Client: Which surface of the target does this minibinder cover? The target is a four helix bundle protein from Gammaproteobacteria.

Target sequence: MKFDRMDVWMRAVELSVEAYKYSTKIRDYGFRDQLTRSALSIPSNIAEGVERESIKESINFLSYAKASAGEFYTQVFIGKKAGFLDIDVAERWLQESKEITAILAAIMKKRRQFT

Starting binder: MKILTREEDDKGAKEFLAAALEILKDKEASAEELKRRVSAVQEEYRDSRPARAFSRQFLRWIEER

Predicted starting complex, target first:
Amino acid sequence: MKFDRMDVWMRAVELSVEAYKYSTKIRDYGFRDQLTRSALSIPSNIAEGVERESIKESINFLSYAKASAGEFYTQVFIGKKAGFLDIDVAERWLQESKEITAILAAIMKKRRQFT
Amino acid sequence: MKILTREEDDKGAKEFLAAALEILKDKEASAEELKRRVSAVQEEYRDSRPARAFSRQFLRWIEER
């Protein structure tokens, strides 16, 4: 596999921490909570998949991580439109979220070949 | 170990991740030193199941680098 689960995991961790630190500037508490929760779910689900011994269970958690990245993408898009996020920050997070999603999909496709 | 609410678990995980990333900024430290420091921070969050899981992944990350 050209992509390591640990490499994409670290990118998701960095994204989550950046969102968490930025959130101190966000006054809309409902948006803030959803943004940081969806961000944290990405590396959380990747980590769960790494801990599973079953390849099928591992793929399921990678699928949950991919869904969480999609949710985070949607929250960032909304935050950009609503003015909750600096535009430059939002654009970086949209791009990073897209890339994490693509890497997870590629890892899942590769791992399905061994089930 | 204490049983935490989901929100307390998540908060602990976020704080642990932030602290662990700061540790990894030290480009001069050896892998052994980085692992020791991450393990020490993890002890502060030992009641948080997701923080414990993240700690194991950080130790793997450091080792595989």
């Amino acid at each position: 596999m050209k992509f390591d689960r640990m490499d994409v995991w670290m990118r998701a961790v960095e994204l989550s921490v950046e969102a968490y630190k930025y959130s101190t500037k966000i006054r809309d508490y409902g948006f803030r909570d959803q943004l940081t929760r969806s961000a944290l779910s990405i590396p959380s689900n990747i980590a769960e998949g790494v801990e599973r011994e079953s390849i099928k269970e591992s793929i399921n958690f990678l699928s949950y991580a991919k869904a969480s990245a999609g949710e985070f993408y949607t929250q960032v898009f909304i935050g950009k439109k609503a003015g909750f996020l600096d535009i430059d920050v939002a654009e970086r997070w949209l791009q990073e979220s897209k890339e994490i999603t693509a890497i997870l999909a590629a890892i899942m496709k590769k791992r399905r070949q061994f089930t | 170990m204490k049983i935490l609410t989901r929100e307390e678990d998540d908060k602990g995980a976020k704080e642990f991740l932030a602290a662990a990333l700061e540790i990894l900024k030290d480009k001069e430290a050896s892998a052994e030193e980085l692992k020791r420091r991450v393990s020490a921070v993890q002890e502060e969050y030992r009641d948080s199941r997701p923080a414990r899981a993240f700690s194991r992944q950080f130790l793997r990350w450091i080792e595989e680098r």

Consultant: It covers a largely hydrophobic face formed by two target helices and edged with charged residues, using its own first and third helices. All structures and binding effects here are computed predictions, not laboratory measurements.

Client: The first trial puts valine in place of the binder's Phe54. What happens?

Consultant: It comes out far behind in the prediction. From helix 3, Phe54 rests against the target's Trp9, Leu40, Pro43 and Ser44. With valine there is no reliable binding pose, probably because it is too short to span that patch.

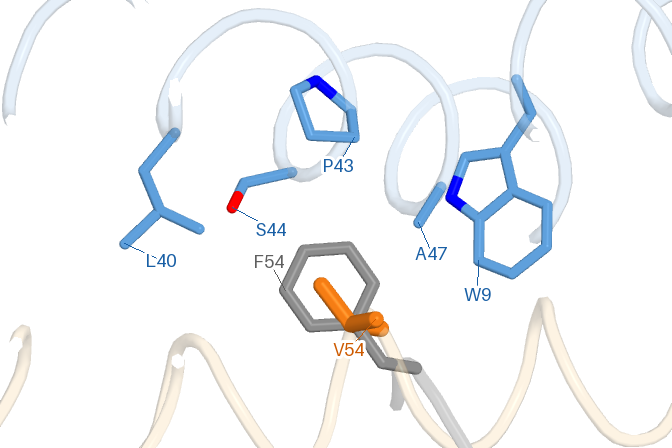
Valine (orange) in place of Phe54 (gray), with target residues including Trp9, Leu40 and Pro43 in blue. Each close-up shows one of several predicted models, with close polar atoms joined by dashes; the text goes by what most predictions agree on, which may be fewer bonds.

Client: And tyrosine in place of Leu17, on helix 1?

Consultant: That is expected to reduce affinity sharply. Leu17 lies against the target's Val13, whereas the tyrosine variant cannot be placed with confidence. The ring may need more room than there is.

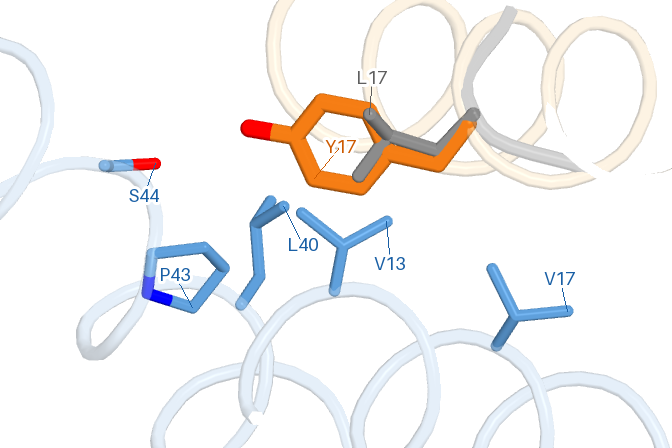
Tyrosine in place of Leu17, with target Val13, Val17 and Leu40.

Client: What about serine in place of Leu17?

Consultant: It comes out far ahead in the prediction and becomes the best design so far. Serine only grazes the target's Val13 and Val17, while the binder's Lys14 and Leu21 lose contact with target Thr36 and Val13, respectively. Those losses don't explain the gain; perhaps a small residue lets the helices settle more comfortably.

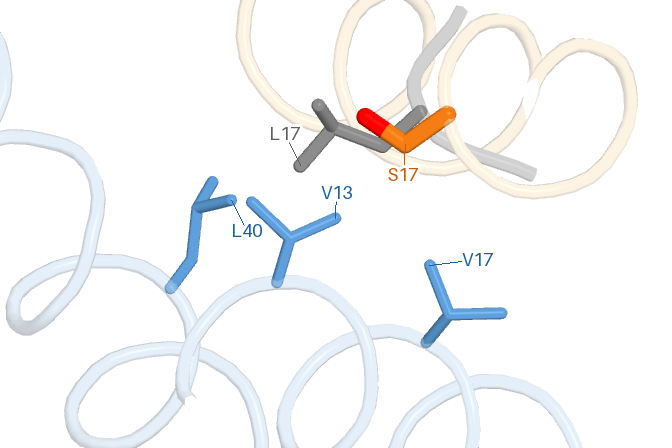
Serine in place of Leu17, with target Val13, Val17 and Leu40.

Client: Keeping Ser17, how about serine in place of Arg56 and tyrosines in place of Gln57 and Trp61?

Consultant: Together they are expected to reduce affinity. Arg56's salt bridge to target Glu51 disappears, and position 57 trades a hydrogen bond to Glu51 for one to the backbone of target Ala47. Tyr61 still covers the target's Met6 and Met10. Losing the links to Glu51 may matter, but no swap is isolated.

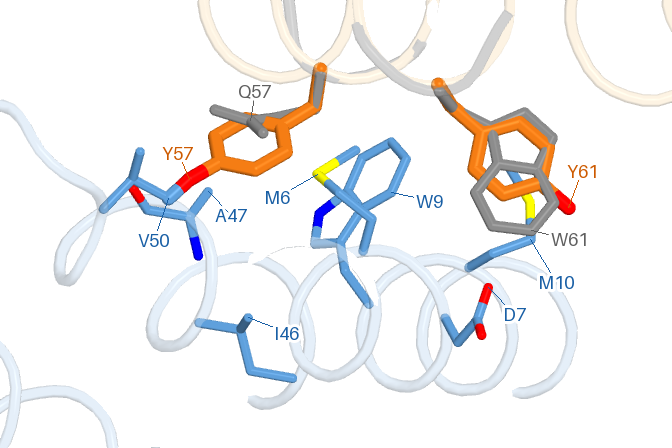
Tyrosines in place of Gln57 and Trp61, with target Met6, Trp9, Met10 and Ala47.

Client: What does valine in place of Phe58 do?

Consultant: The prediction puts it far behind. This helix 3 ring nestles against the target's Trp9, Met10 and Val13, and no dependable pose remains with valine, which likely leaves a hydrophobic gap.

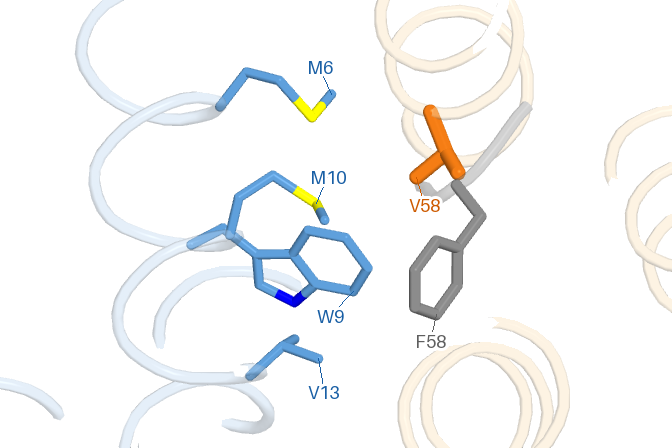
Valine in place of Phe58, with target Trp9, Met10 and Val13.

Client: Suppose we have valine in place of Arg6, arginine in place of Lys14 and serine in place of Gln57?

Consultant: That set is expected to reduce affinity greatly. Beforehand, Arg6 meets target Arg37, Lys14 lies on target Tyr20 and Leu40, and Gln57 touches target Met6, Trp9, Ala47 and Glu51. Afterwards the binder's placement is uncertain, so contacts cannot assign the blame.

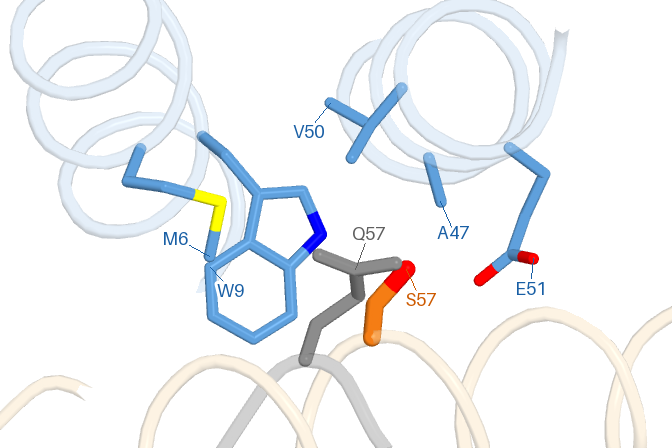
Serine in place of Gln57, with target Met6, Trp9, Ala47 and Glu51.

Client: And tryptophan in place of Gln57, alone?

Consultant: It falls far behind in the prediction. The ring adds contact with the target's Arg5 and Val50 but gives up the hydrogen bond to Glu51. On helix 1, the binder's Glu15 and Arg6 part from target Tyr20 and Arg37, suggesting that the bulk disturbs the fit further away.

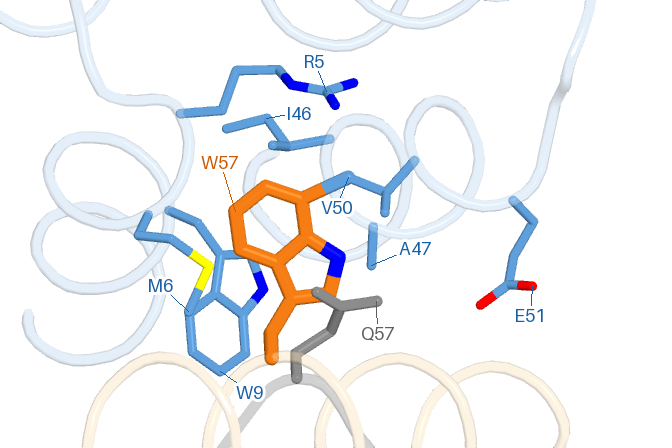
Tryptophan in place of Gln57, with target Arg5, Trp9, Val50 and Glu51.

Client: How does isoleucine in place of Phe58 fare?

Consultant: It is expected to reduce affinity steeply. The ring's packing against target Trp9, Met10 and Val13 gives way to an unresolved pose. Hydrophobicity alone seems insufficient: like valine, isoleucine branches near the backbone and lacks a broad, flat face.

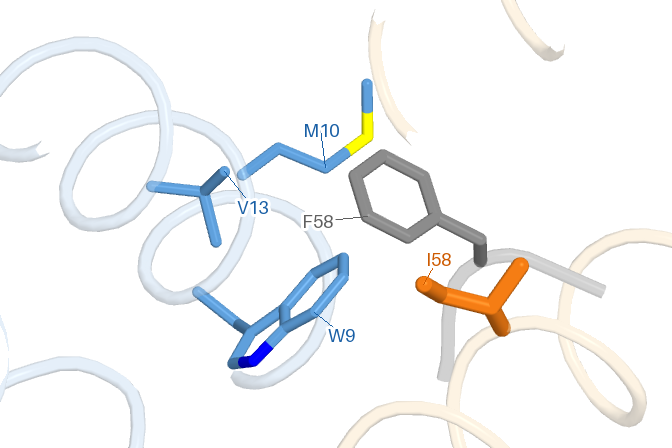
Isoleucine in place of Phe58, with target Trp9, Met10 and Val13.

Client: What of glutamine in place of Arg6, valine in place of Phe58 and leucine in place of Trp61?

Consultant: This trial lands far behind in the prediction, without a trustworthy pose. It removes both rings that cover the target's Met10, and changes the neighbour of target Arg37. Val58 already does badly alone, so we learn little about the other swaps.

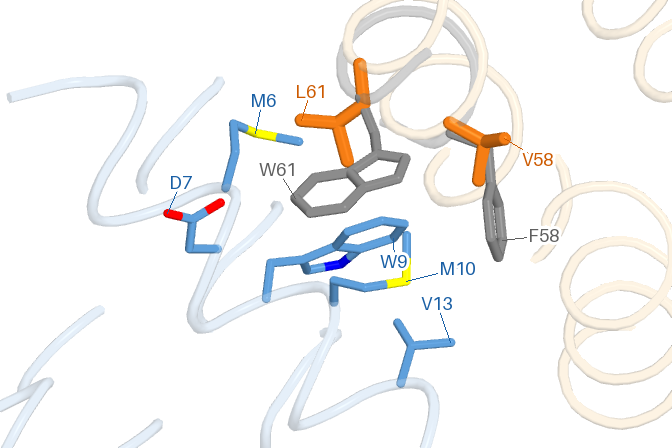
Leucine in place of Trp61 and valine in place of Phe58, laid onto the earlier pose, with target Met6, Trp9 and Met10.

Client: Next, methionine in place of Phe54, with tyrosines in place of Trp61 and Glu64?

Consultant: These are expected to reduce affinity by a wide margin. Met54 keeps the target's Trp9 and Pro43 but loses Val13, Leu40 and Ser44. Tyr61 retains both target methionines and adds Trp9, while position 64 still touches target Phe3. Thinner packing at 54 is a plausible cause, though not tested separately.

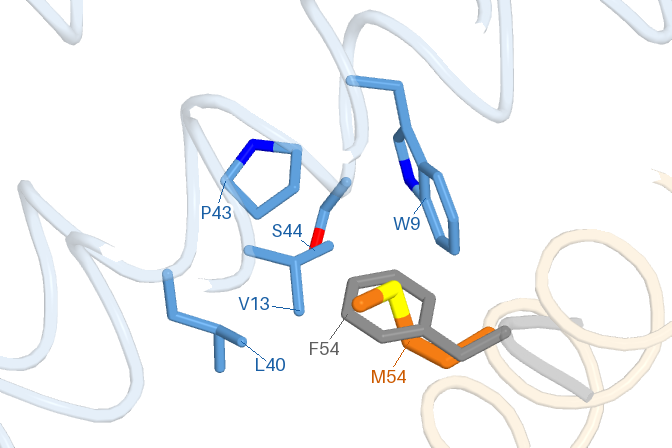
Methionine in place of Phe54, with target Trp9, Val13, Leu40 and Pro43.

Client: How about tryptophan in place of Asp10 and tyrosines in place of Arg56 and Arg60?

Consultant: In the prediction, that comes out far behind. Asp10 sits against target Leu40, and both arginines form salt bridges with target Glu51. The variant has no credible pose; lost charge pairing, added bulk or both could be responsible.

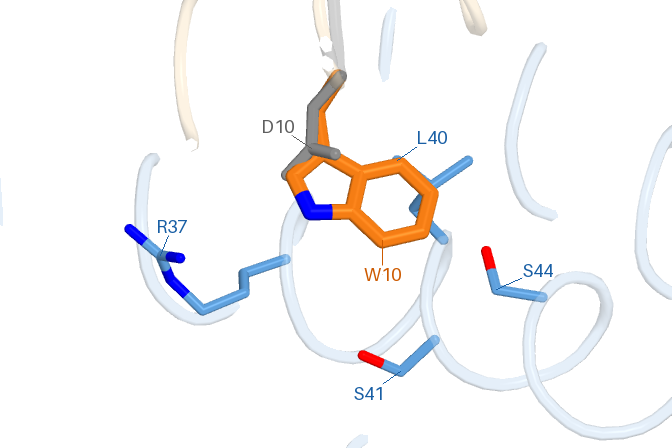
Tryptophan in place of Asp10, laid onto the earlier pose, with target Arg37, Leu40 and Ser41.

Client: And histidine in place of Asp10, serine in place of Lys14 and tyrosine in place of Arg60?

Consultant: The combination is expected to reduce affinity. His10 maintains contact with target Leu40, but Ser14 loses it and reaches only Tyr20. Tyr60 merely brushes target Met6 and Glu51, without the salt bridge. Either loss might contribute.

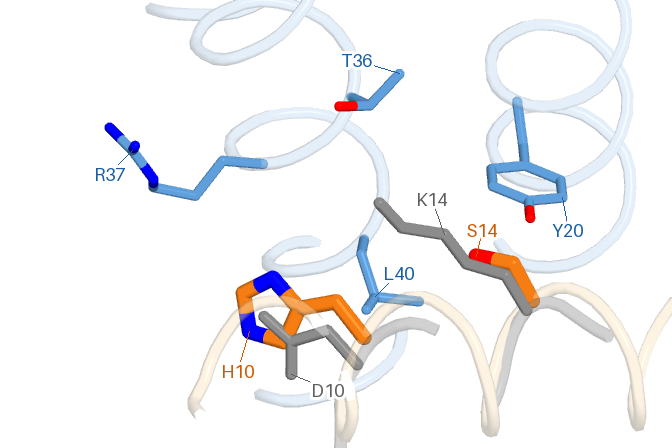
Serine in place of Lys14 and histidine in place of Asp10, with target Tyr20 and Leu40.

Client: What happens with valine in place of Phe54 now that Ser17 is present?

Consultant: It again comes out far behind in the prediction. The binder adopts a different pose, with Val54 against the target's Ala102 and Ala106, away from the patch around Trp9. The ring appears to help locate the binder.

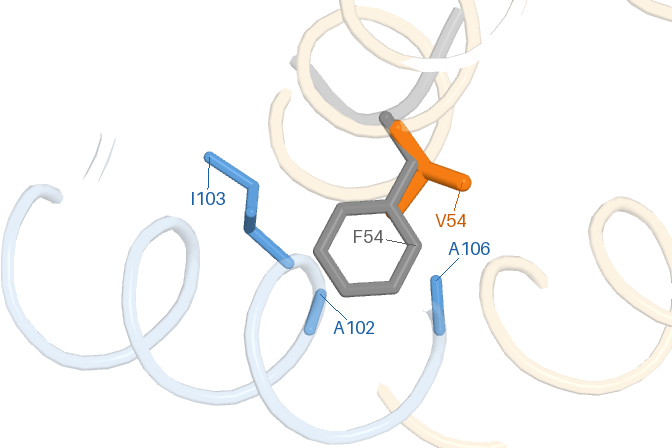
Valine in place of Phe54, with the old binder laid onto the new pose beside target Ala102, Ile103 and Ala106.

Client: What about leucine in place of Lys14?

Consultant: This swap is expected to enhance affinity, and it joins Ser17 in the best design so far. Leucine preserves the contacts with target Tyr20 and Leu40 and adds Ser16. A nonpolar side chain probably suits this mostly greasy spot better than flexible, charged lysine.

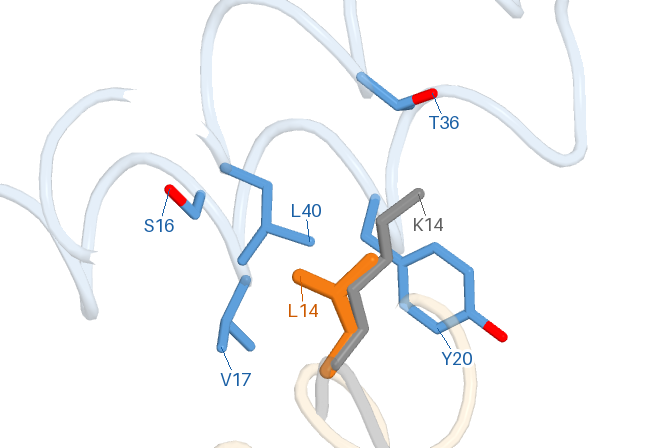
Leucine in place of Lys14, with target Ser16, Tyr20 and Leu40.

Client: And leucines in place of Pro50, Ala53 and Gln57?

Consultant: They come out ahead in the prediction, and all are carried forward. Positions 50 and 53 have no consistent contact beforehand; now Leu50 meets target Leu40 and Ser44, and Leu53 meets target Ala47, Glu48 and Glu51. Leu57 keeps glutamine's packing against target Met6, Trp9, Ala47 and Val50 but loses its hydrogen bond. The binder's Arg60 also leaves Glu51 and approaches the target's like-charged Arg5. A longer hydrophobic stripe on helix 3 seems to outweigh those costs, though the credit belongs to the set.

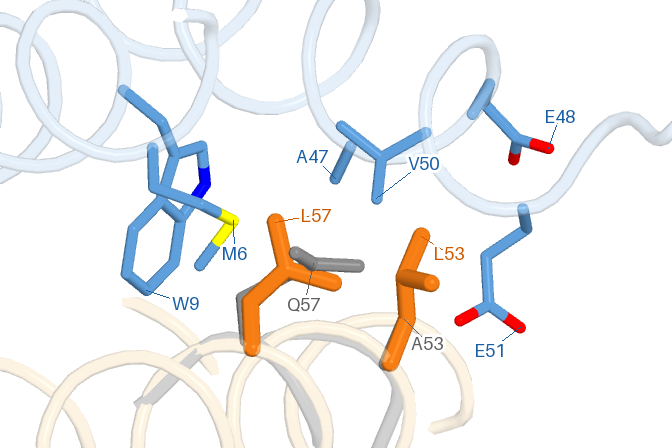
Leucines in place of Gln57 and Ala53, with target Trp9, Ala47, Glu48 and Glu51.

Client: What does aspartate in place of Phe54 do?

Consultant: It is expected to reduce affinity. The short, charged side chain only skims target Trp9 and Ala47, and the binder's Leu50 loses target Leu40 and Ser44. Helix 1 gains contacts, including a salt bridge from Glu22 to target Lys21, but apparently these cannot make up for the ring.

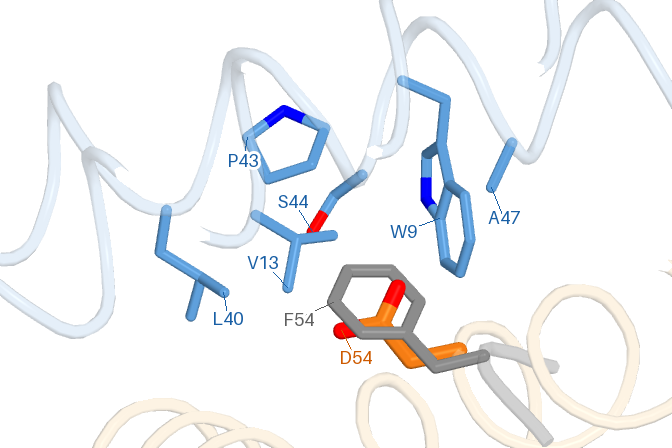
Aspartate in place of Phe54, with target Trp9, Leu40, Ser44 and Ala47.

Client: Which design is best overall?

Consultant: The one with Ser17 and leucines at 14, 50, 53 and 57. It comes out far ahead of the start in the prediction, with a confidently modelled interface.

Final binder: MKILTREEDDKGALEFSAAALEILKDKEASAEELKRRVSAVQEEYRDSRLARLFSRLFLRWIEER

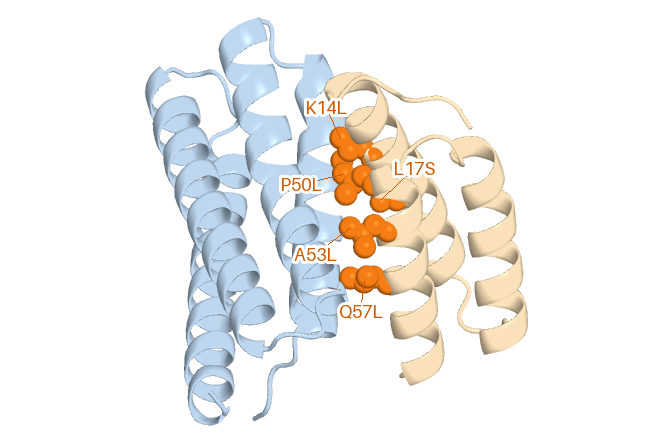
The whole final complex, target pale blue and binder pale orange, with side chains that differ from the start as orange spheres.

Client: So what does this target want from a binder?

Consultant: The predictions favor phenylalanines at binder positions 54 and 58, around the target's Trp9, with leucines at 50, 53 and 57 extending the nonpolar surface as a group. On helix 1 they favor a small residue at 17 and leucine at 14. The best design also keeps Trp61 on target Met6 and Met10, and Arg56 paired with target Glu51, though neither is tested alone. The predictions argue against smaller, nonaromatic side chains at 54 or 58, tyrosine at 17 and tryptophan at 57.